The target is a DUF951 domain-containing protein from Tissierellia, possibly just one domain of it: MKILKYFEGEIVTLKKPHACGENRWKILKKGVDVKLQCEECGKIVSLERIEFERRIRRILLDTGKWIAIVNRE

The starting binder is an antibody Fv: VH: EVQLLESGGGLVQPGGSLRLSCAASGFAFSFSTMNWVRQAPGKGLEWVSSISGSGSLTYYADSLKGRFTISRDNSKNTLYLQMNSLRAEDTAVYYCARELRLSLYIWGQGTLVTVSS VL: QSVLTQPPSASGTPGQRVTISCTGTSSNSFRDGVFSWYQQLPGTAPKLLIYGNNIRPSGVPNRFSGSKSGTSASLAISGLRSEDFADYYCGTFDVSTPSTVFGGGTRLEIK

Computed backbone of the complex, before any changes:
Amino acid sequence: MKILKYFEGEIVTLKKPHACGENRWKILKKGVDVKLQCEECGKIVSLERIEFERRIRRILLDTGKWIAIVNRE
Amino acid sequence: EVQLLESGGGLVQPGGSLRLSCAASGFAFSFSTMNWVRQAPGKGLEWVSSISGSGSLTYYADSLKGRFTISRDNSKNTLYLQMNSLRAEDTAVYYCARELRLSLYIWGQGTLVTVSS
Amino acid sequence: QSVLTQPPSASGTPGQRVTISCTGTSSNSFRDGVFSWYQQLPGTAPKLLIYGNNIRPSGVPNRFSGSKSGTSASLAISGLRSEDFADYYCGTFDVSTPSTVFGGGTRLEIK
């Protein structure tokens, strides 16, 4: 089982974008549920952690580079 | 090297307006949440405002009562704070700060705003 | 409004250890919250010392450490030095605003 590395305040993409068309999500809380805020419209959604980890695709590094979440060390 | 440089502070009369700028370099500005924090002389830190990387989400401290507007120009890597209807209690050093991991990771040196008749 | 309480002052002697507390209200946002600590030397801008409750950014000496228990956080400074004379602020991210909330600050005196 691969442990995915992500932290509160980081920006990620999911398998499908939000209904508003945006796919940048800010992680506001990392617990049993993960709270995500859409970076365009501000809507906050909660996903169970296992469901979030099934949907996450890419993460934005401090350098401004996007990488696949599975490649994050 | 990550740098933030505030400018635009000065002496202004009550009721006046002033626009602060924060020039950013060394990081992906357009993807970063940016914040303004102020500190009145001899007092603690007070969060003022924040803006999302795209600029579409803005937030303000309740104490501002709609007098301030945060904005950004991502083509110039610059953050702004428009301050209107200034009062004596707005006298403070104003800092811009880059948010990372829900913390204010990098701070500028600050710019002083003095509101006095 | 400040919902994070810090003592207004603390003191210690060179070489000793001091702890500065930061207590939030008993709301769930602080119980689950992530605390940060900022140092402000006289006449300078704040600098991040601790984020994620206990993580030091690059360049912060390991004699600074953070911890959290419930809605309370602590900054510990061991091996006190005269250059540690500063104001220290705790902060936490409040999801409801959403923004950083600061404590009132603690003035640390050396001797």
């Amino acid at each position: 089982m691969k442990i995915l590395k992500y932290f509160e305040g980081e920006i990620v993409t999911l398998k499908k974008p939000h209904a508003c068309g945006e796919n940048r999500w800010k992680i506001l809380k990392k617990g049993v549920d993960v709270k995500l805020q859409c970076e365009e419209c501000g809507k906050i959604v909660s996903l169970e952690r296992i469901e979030f980890e099934r949907r996450i695709r890419r993460i934005l590094l401090d350098t401004g580079k996007w990488i696949a979440i599975v490649n994050r060390e | 090297e990550v740098q933030l440089l505030e400018s635009g502070g000065g002496l202004v009369q009550p009721g006046g307006s002033l626009r602060l700028s924060c020039a950013a370099s060394g990081f992906a500005f357009s993807f970063s949440t940016m914040n303004w924090v102020r500190q009145a002389p001899g007092k603690g830190l007070e969060w003022v405002s924040s803006i999302s990387g795209s600029g579409s989400l803005t937030y303000y401290a309740d104490s501002l009562k709609g007098r301030f507007t945060i904005s950004r120009d991502n083509s110039k890597n610059t953050l702004y704070l428009q301050m209107n209807s200034l009062r004596a209690e707005d006298t403070a050093v104003y800092y811009c700060a880059r948010e990372l991991r829900l913390s204010l990771y990098i701070w500028g040196q600050g710019t002083l705003v003095t509101v006095s008749s | 409004q400040s919902v994070l309480t810090q003592p207004p002052s603390a003191s210690g002697t060179p070489g000793q250890r001091v702890t500065i507390s930061c207590t939030g209200t008993s709301s769930n946002s602080f119980r689950d919250g992530v605390f940060s600590w900022y140092q402000q030397l006289p006449g300078t801008a704040p600098k991040l010392l601790i984020y994620g409750n206990n993580i030091r950014p690059s360049g912060v000496p390991n004699r600074f450490s953070g911890s959290k228990s419930g809605t309370s956080a602590s900054l510990a400074i061991s091996g006190l030095r005269s250059e540690d004379f500063a104001d220290y602020y705790c902060g936490t991210f409040d999801v409801s605003t959403p923004s950083t909330v600061f404590g009132g600050g603690t003035r640390l005196e050396i001797k």

Numbering is sequential along each chain. Binder residues are marked VH or VL, and unmarked residues belong to the target. Both the structures and the effects on binding are computed rather than measured.

The site is a set of strands with largely acidic loops on either side. On the strands, Lys26 takes a hydrogen bond from VH Thr33 and a salt bridge from VH Glu99. Nearby, VL Phe93 and VL Val95 cover Leu28, and VL Asp32 pairs with Lys29. CDR-H2 lies along Gln37 to Gly42, CDR-H3 reaches Phe7 to Glu10 as well as Asp62, and VH Phe31 rests on Leu60. Each trial modifies the best design so far, called the parent.

## Trial 1

VH Ser52Trp, VH Leu57Ser, VH Leu100Phe and VL Val34Ile give a poorer predicted binder. In the parent, VH Leu57 lies against Glu39, Cys41 and Gly42, a surface serine would probably cover less well. The variant cannot be placed reliably, so its contacts are unknown.

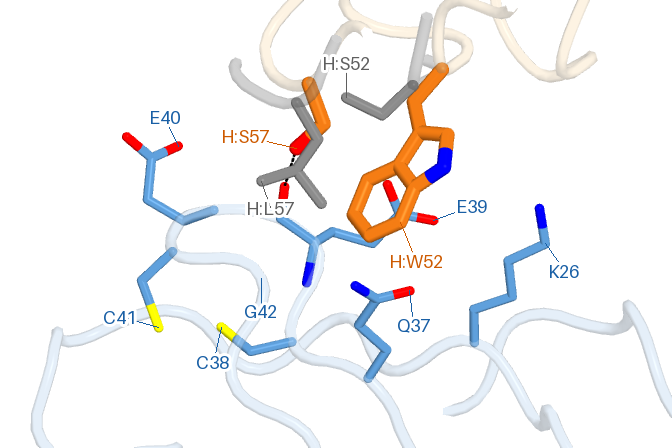
VH Leu57Ser and VH Ser52Trp near target Lys26 and Gln37 to Gly42, with old side chains gray, new ones orange and target residues blue. Here and below, any dashes link polar atoms that lie close in one sampled model; only those that persist from model to model count as bonds in the text.

## Trial 2

With VH Thr33Trp, VH Ser52Lys and VH Leu57Lys, the Fv is predicted to bind far worse. Tryptophan may be too bulky where VH Thr33 hydrogen-bonds to Lys26, though there is no dependable model to check this against.

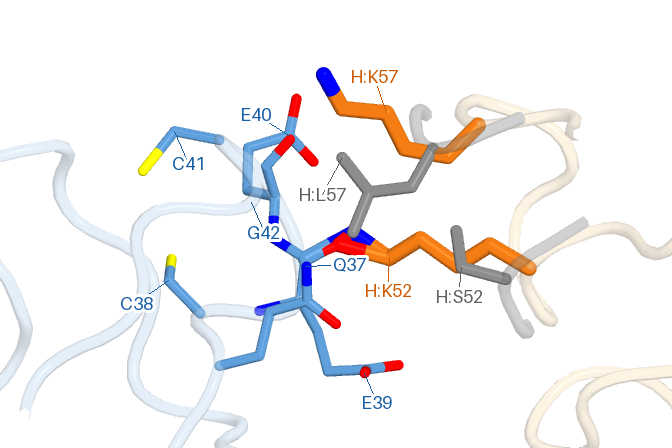
VH Leu57Lys and VH Ser52Lys beside target Gln37 to Gly42.

## Trial 3

VH Thr33Ser, VH Ser56Val, VH Leu57Val and VL Phe93Met bring a predicted loss. The new pose is uncertain, but valine lacks the hydroxyl with which VH Ser56 probably bonds to the Glu39 backbone.

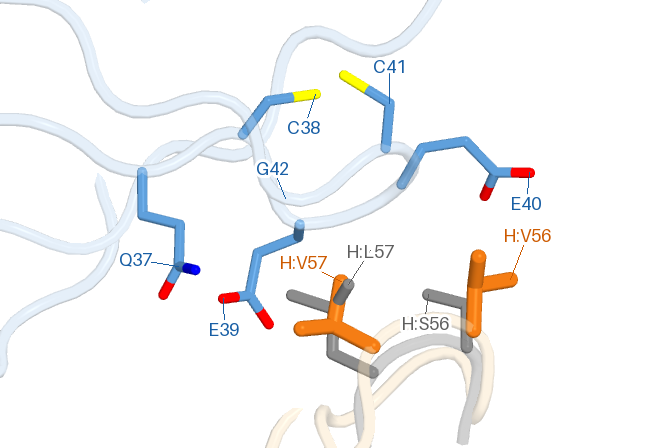
VH Leu57Val and VH Ser56Val beside target Gln37 to Gly42.

## Trial 4

The combination of VH Thr33Gln, VH Leu57Ser and VL Pro98Gly is predicted to bind worse. It alters both a partner of Lys26 and the leucine over Gly42, while glycine may loosen CDR-L3. No reliable structure distinguishes these possibilities.

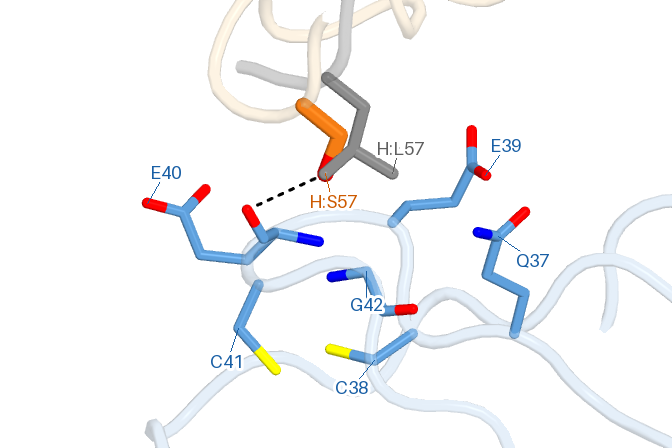
VH Leu57Ser with target Gln37 to Gly42.

## Trial 5

VH Ser52Ile, VH Leu102Ile and VL Pro98Glu produce a large predicted loss. In the parent, VH Leu102 sits against Glu8 and Gly9, while VH Ser52 only grazes Glu39 and VL Pro98 only grazes Gln37. With the variant's placement unresolved, these contacts do not explain the drop.

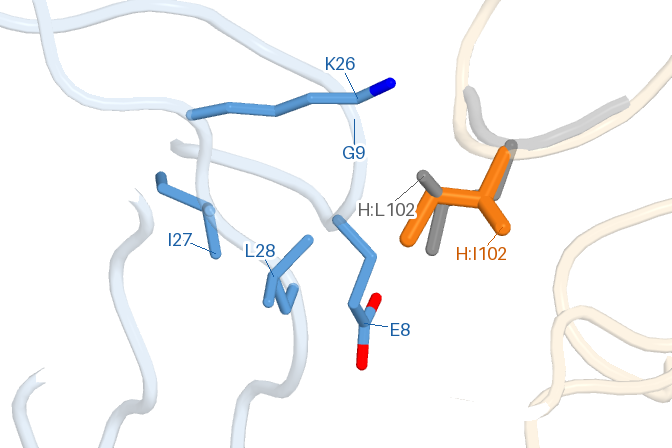
VH Leu102Ile near target Glu8, Gly9 and Lys26 to Leu28.

## Trial 6

Together, VH Thr33Ile, VH Ser52Asn, VH Leu57Glu and VL Phe93Ser are predicted to be very damaging. No trustworthy pose emerges, but the chemistry looks unfavorable: a hydroxyl is removed beside Lys26, an acid added near Glu39, and an aromatic ring taken off Leu28.

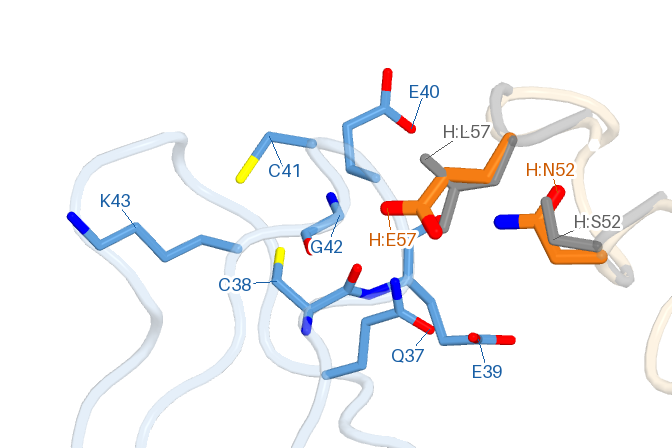
VH Leu57Glu and VH Ser52Asn, laid onto the parent's pose, beside target Gln37 to Lys43.

## Trial 7

VH Thr33Ser, VH Leu57Phe, VH Arg98Gly and VH Leu102Phe make a much poorer predicted binder. VH Arg98 only brushes Asp62 in the parent, but glycine at the base of CDR-H3 could unsettle the loop. The complex is too uncertain to blame any one replacement.

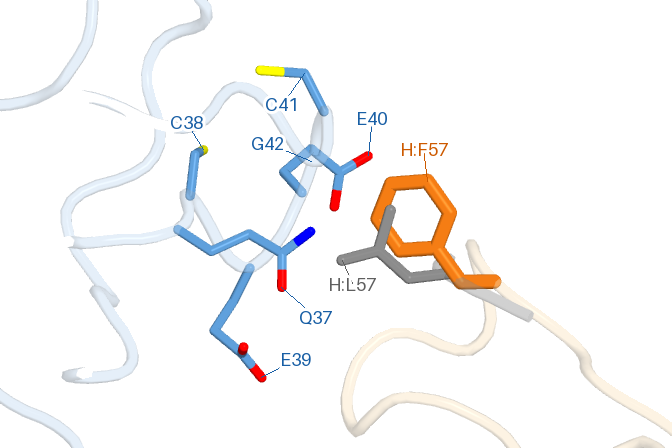
VH Leu57Phe alongside target Gln37 to Gly42.

## Trial 8

Introducing VH Ser56Val, VH Leu57His, VH Leu102Arg and VL Asp32Gln leads to a large predicted loss. Neutral glutamine cannot keep the salt bridge from VL Asp32 to Lys29, which may contribute, although the new contacts cannot be modelled with confidence.

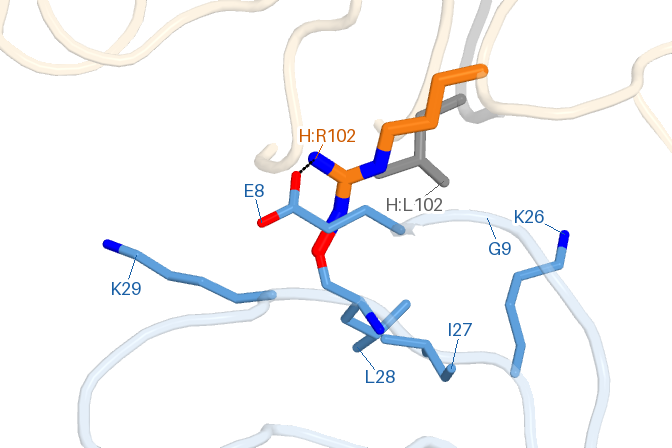
VH Leu102Arg near target Glu8, Gly9 and Lys26 to Lys29.

## Trial 9

An Fv carrying VH Ser52Lys, VH Ser56Asn, VH Leu100Ser and VH Arg101Asn is predicted to bind worse. In the parent, VH Leu100 meets Asp62, and VH Arg101 lies on Phe7 and pairs with Glu10. Shorter, neutral side chains probably give up much of this, though the pose is unsettled. The starting design is still the parent.

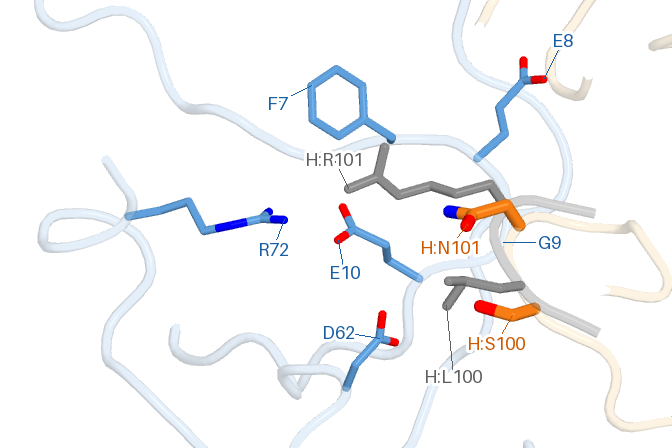
VH Arg101Asn and VH Leu100Ser with target Phe7 to Glu10, Asp62 and Arg72.

## Trial 10

VH Ala28Pro, VH Ser56Lys and VL Pro98Leu yield a large predicted gain, and this becomes the parent. VH Lys56 trades the serine's hydrogen bond to the Glu39 backbone for a salt bridge with Glu40, a natural match for this acidic loop. VH Pro28 settles against Thr63 and Gly64, which alanine hardly reached, and VL Leu98 finds Ile44 where proline only skimmed Gln37.

Elsewhere, VL Val34 gains contact with Glu8 and VH Leu57 loses Cys41. All three replacements make new contacts, so none can take sole credit.

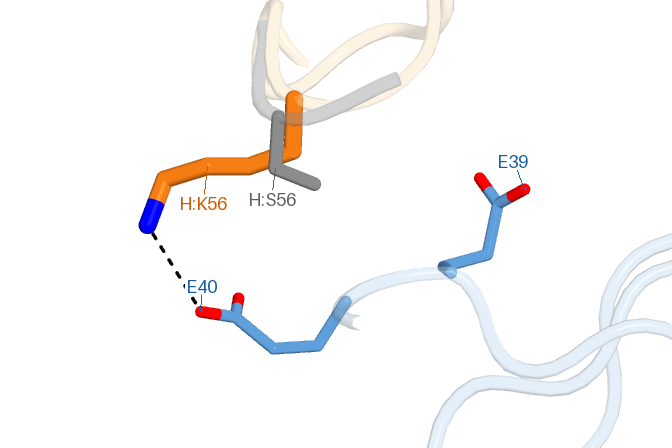
VH Ser56Lys beside target Glu39 and Glu40.

## Trial 11

With VH Phe31Glu, VH Arg101Ser and VH Leu102Val, predicted binding is far worse. VH Ser101 still touches Glu10 but lacks the arginine's salt bridges to Glu10 and Asp62 and its contact with Phe7. VH Glu31 exchanges packing against Leu60 and Gly64 for a backbone hydrogen bond with Arg24, and VH Val102 meets Gly9 and Glu10 instead of Glu8 and Gly9.

The Fv shifts, so VH Pro28 leaves Thr63 and Gly64 and VH Arg98 loses its hydrogen bond to the Asp62 backbone. New contacts around Asp62 and Thr63 apparently do not compensate.

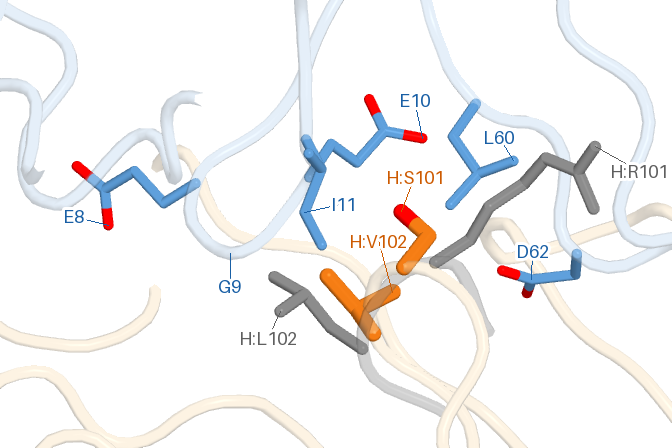
VH Arg101Ser and VH Leu102Val, with the parent laid onto the new pose, near target Glu8 to Ile11, Leu60 and Asp62.

## Trial 12

VH Leu57Phe alone is predicted to be strongly damaging. The ring keeps the leucine's contacts with Glu39 and Gly42 and adds Gln37 and Glu40, so lost contact is not the explanation. A rigid aromatic group may simply fit this polar turn poorly.

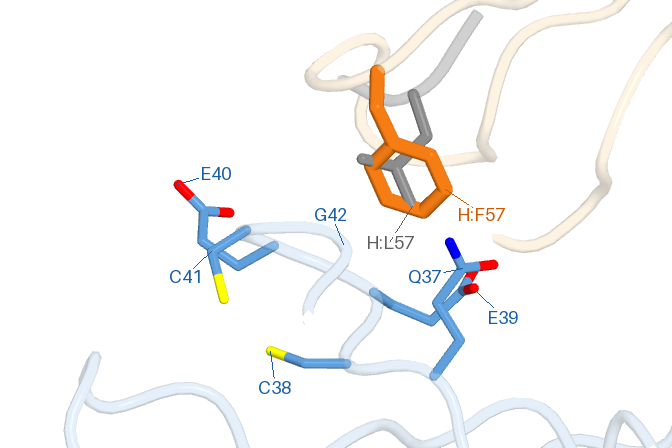
VH Leu57Phe against target Gln37 to Gly42.

## Trial 13

VH Leu102Ile is predicted to be tolerated, with essentially no change, and the parent is kept. Isoleucine retains Glu8 but loses Gly9, seemingly at little cost. This suggests that the loss in trial 5 involved the accompanying replacements, although the parent there was different.

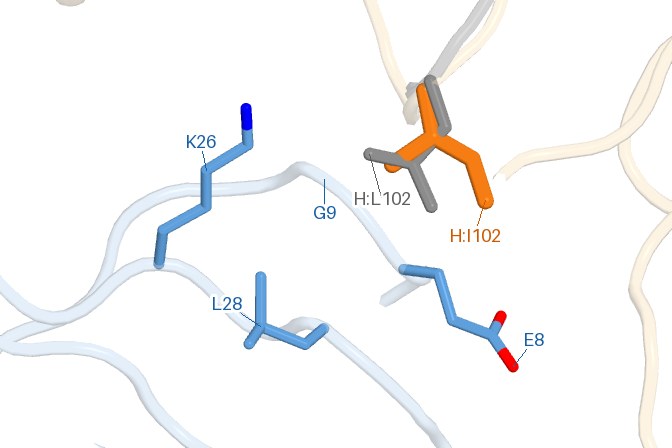
VH Leu102Ile with target Glu8, Gly9, Lys26 and Leu28.

## Trial 14

VH Leu102Phe gives a better predicted binder and is carried forward. Phenylalanine keeps Glu8 and Gly9 and extends to Lys26 and Leu28. The likely benefit is that the ring covers nonpolar strand surface, including the lysine's aliphatic stem, beyond the reach of leucine or isoleucine. The same replacement was part of trial 7, so a losing combination can conceal a useful change.

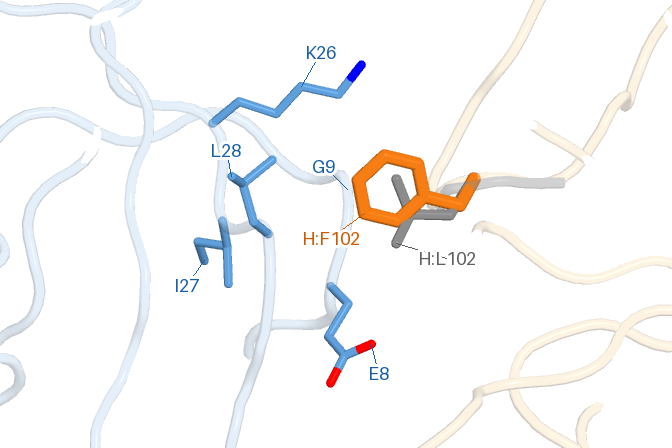
VH Leu102Phe with target Glu8, Gly9 and Lys26 to Leu28.

## Trial 15

VH Phe31Ile, VH Ser54Arg, VL Val34Pro and VL Phe93Val are jointly predicted to be advantageous, and all four pass into the parent. Where serine scarcely reached Arg24 and Glu39, VH Arg54 forms salt bridges with Glu22 and Glu40. VH Ile31 keeps Leu60 and also meets Gly64.

In the light chain, VL Pro34 stays as marginal to Glu8 as valine was, and VL Val93 gives up an already faint contact with Leu28. The new charge pairs are a plausible source of the gain, but no variant isolates them.

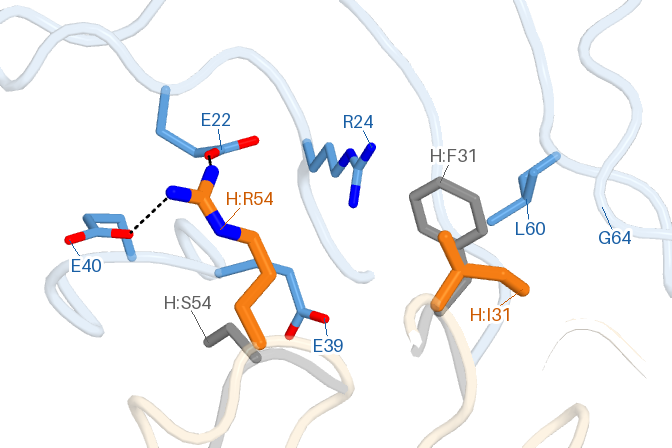
VH Phe31Ile and VH Ser54Arg with target Glu22, Arg24, Glu39, Glu40, Leu60 and Gly64.

## Trial 16

VH Ile31Phe, VH Leu100Ile, VH Phe102Leu and VL Pro57Ala result in a predicted loss. Returning to VH Leu102 forfeits its position's contacts with Lys26 and Leu28, a likely cause given trial 14. VH Phe31 keeps Leu60 but touches Arg24 in place of Gly64, VH Ile100 retains Asp62, and VL position 57 makes no lasting contact either way.

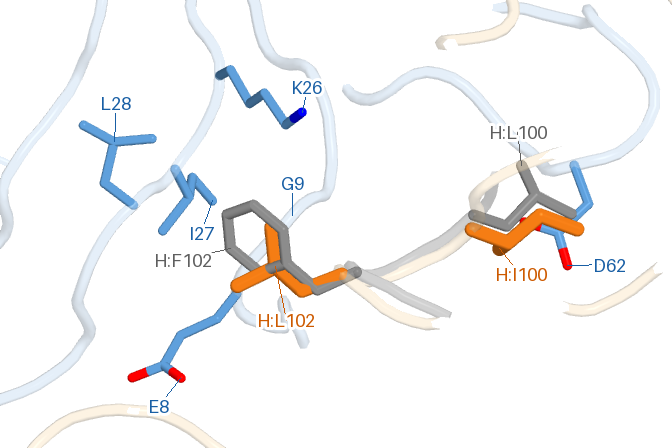
VH Phe102Leu and VH Leu100Ile near target Glu8, Gly9, Lys26 to Leu28 and Asp62.

## Trial 17

The variant with VH Ile31Val, VH Arg98Trp, VH Arg101Leu and VL Asp32Arg is predicted to bind worse. VH Leu101 touches Glu10 but loses Phe7 and the salt bridges to Glu10 and Asp62, and VH Trp98 drops the hydrogen bond to the Asp62 backbone. VL Arg32 replaces the salt bridge to Lys29 with a backbone hydrogen bond. VH Val31 also loses Gly64, and VL Ile55 loses Phe7, so the cost may be shared widely.

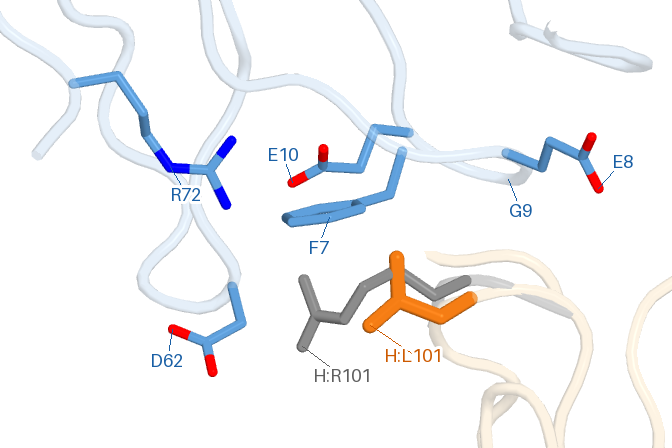
VH Arg101Leu with target Phe7 to Glu10, Asp62 and Arg72.

## The final design and its site

The best design is the one from trial 15, predicted to bind far better than the start: VH: EVQLLESGGGLVQPGGSLRLSCAASGFPFSISTMNWVRQAPGKGLEWVSSISGRGKLTYYADSLKGRFTISRDNSKNTLYLQMNSLRAEDTAVYYCARELRFSLYIWGQGTLVTVSS VL: QSVLTQPPSASGTPGQRVTISCTGTSSNSFRDGPFSWYQQLPGTAPKLLIYGNNIRPSGVPNRFSGSKSGTSASLAISGLRSEDFADYYCGTVDVSTLSTVFGGGTRLEIK

It carries VH Ala28Pro, VH Phe31Ile, VH Ser54Arg, VH Ser56Lys, VH Leu102Phe, VL Val34Pro, VL Phe93Val and VL Pro98Leu, and its interface is modelled with confidence.

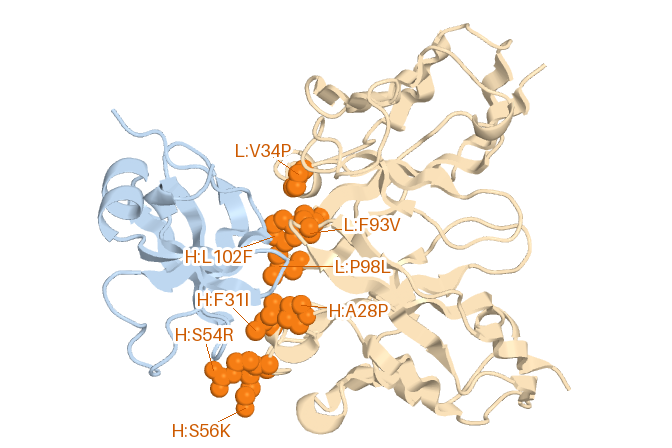
The whole final complex, with the target pale blue, the binder pale orange and side chains that differ from the start as orange spheres.

The predictions favor nonpolar cover over the strands, combined with matched charges. An aromatic ring at VH 102, spanning Glu8, Gly9, Lys26 and Leu28, is the only gain shown by a single replacement. The other packing preferences come from combinations: VH Pro28 and VH Ile31 against Leu60, Thr63 and Gly64, and VL Leu98, which lies on Leu28 in the final model.

The favored design offers basic side chains to the target's acids, with VH Arg54 and VH Lys56 at the Glu22 and Glu40 patch, VH Arg101 between Glu10 and Asp62 despite nearby Arg72, and VH Arg98 at the Asp62 backbone. The target's lysines get acids, VH Glu99 for Lys26 and VL Asp32 for Lys29. VH Thr33 and VH Tyr59 supply hydrogen bonds to Lys26 and Gln37.

The predictions argue most directly against phenylalanine in place of VH Leu57, even though it touches more of the target. On the weaker evidence of combined replacements, they also disfavor changing VH Thr33 or giving up the charges of VH Arg98, VH Arg101 and VL Asp32.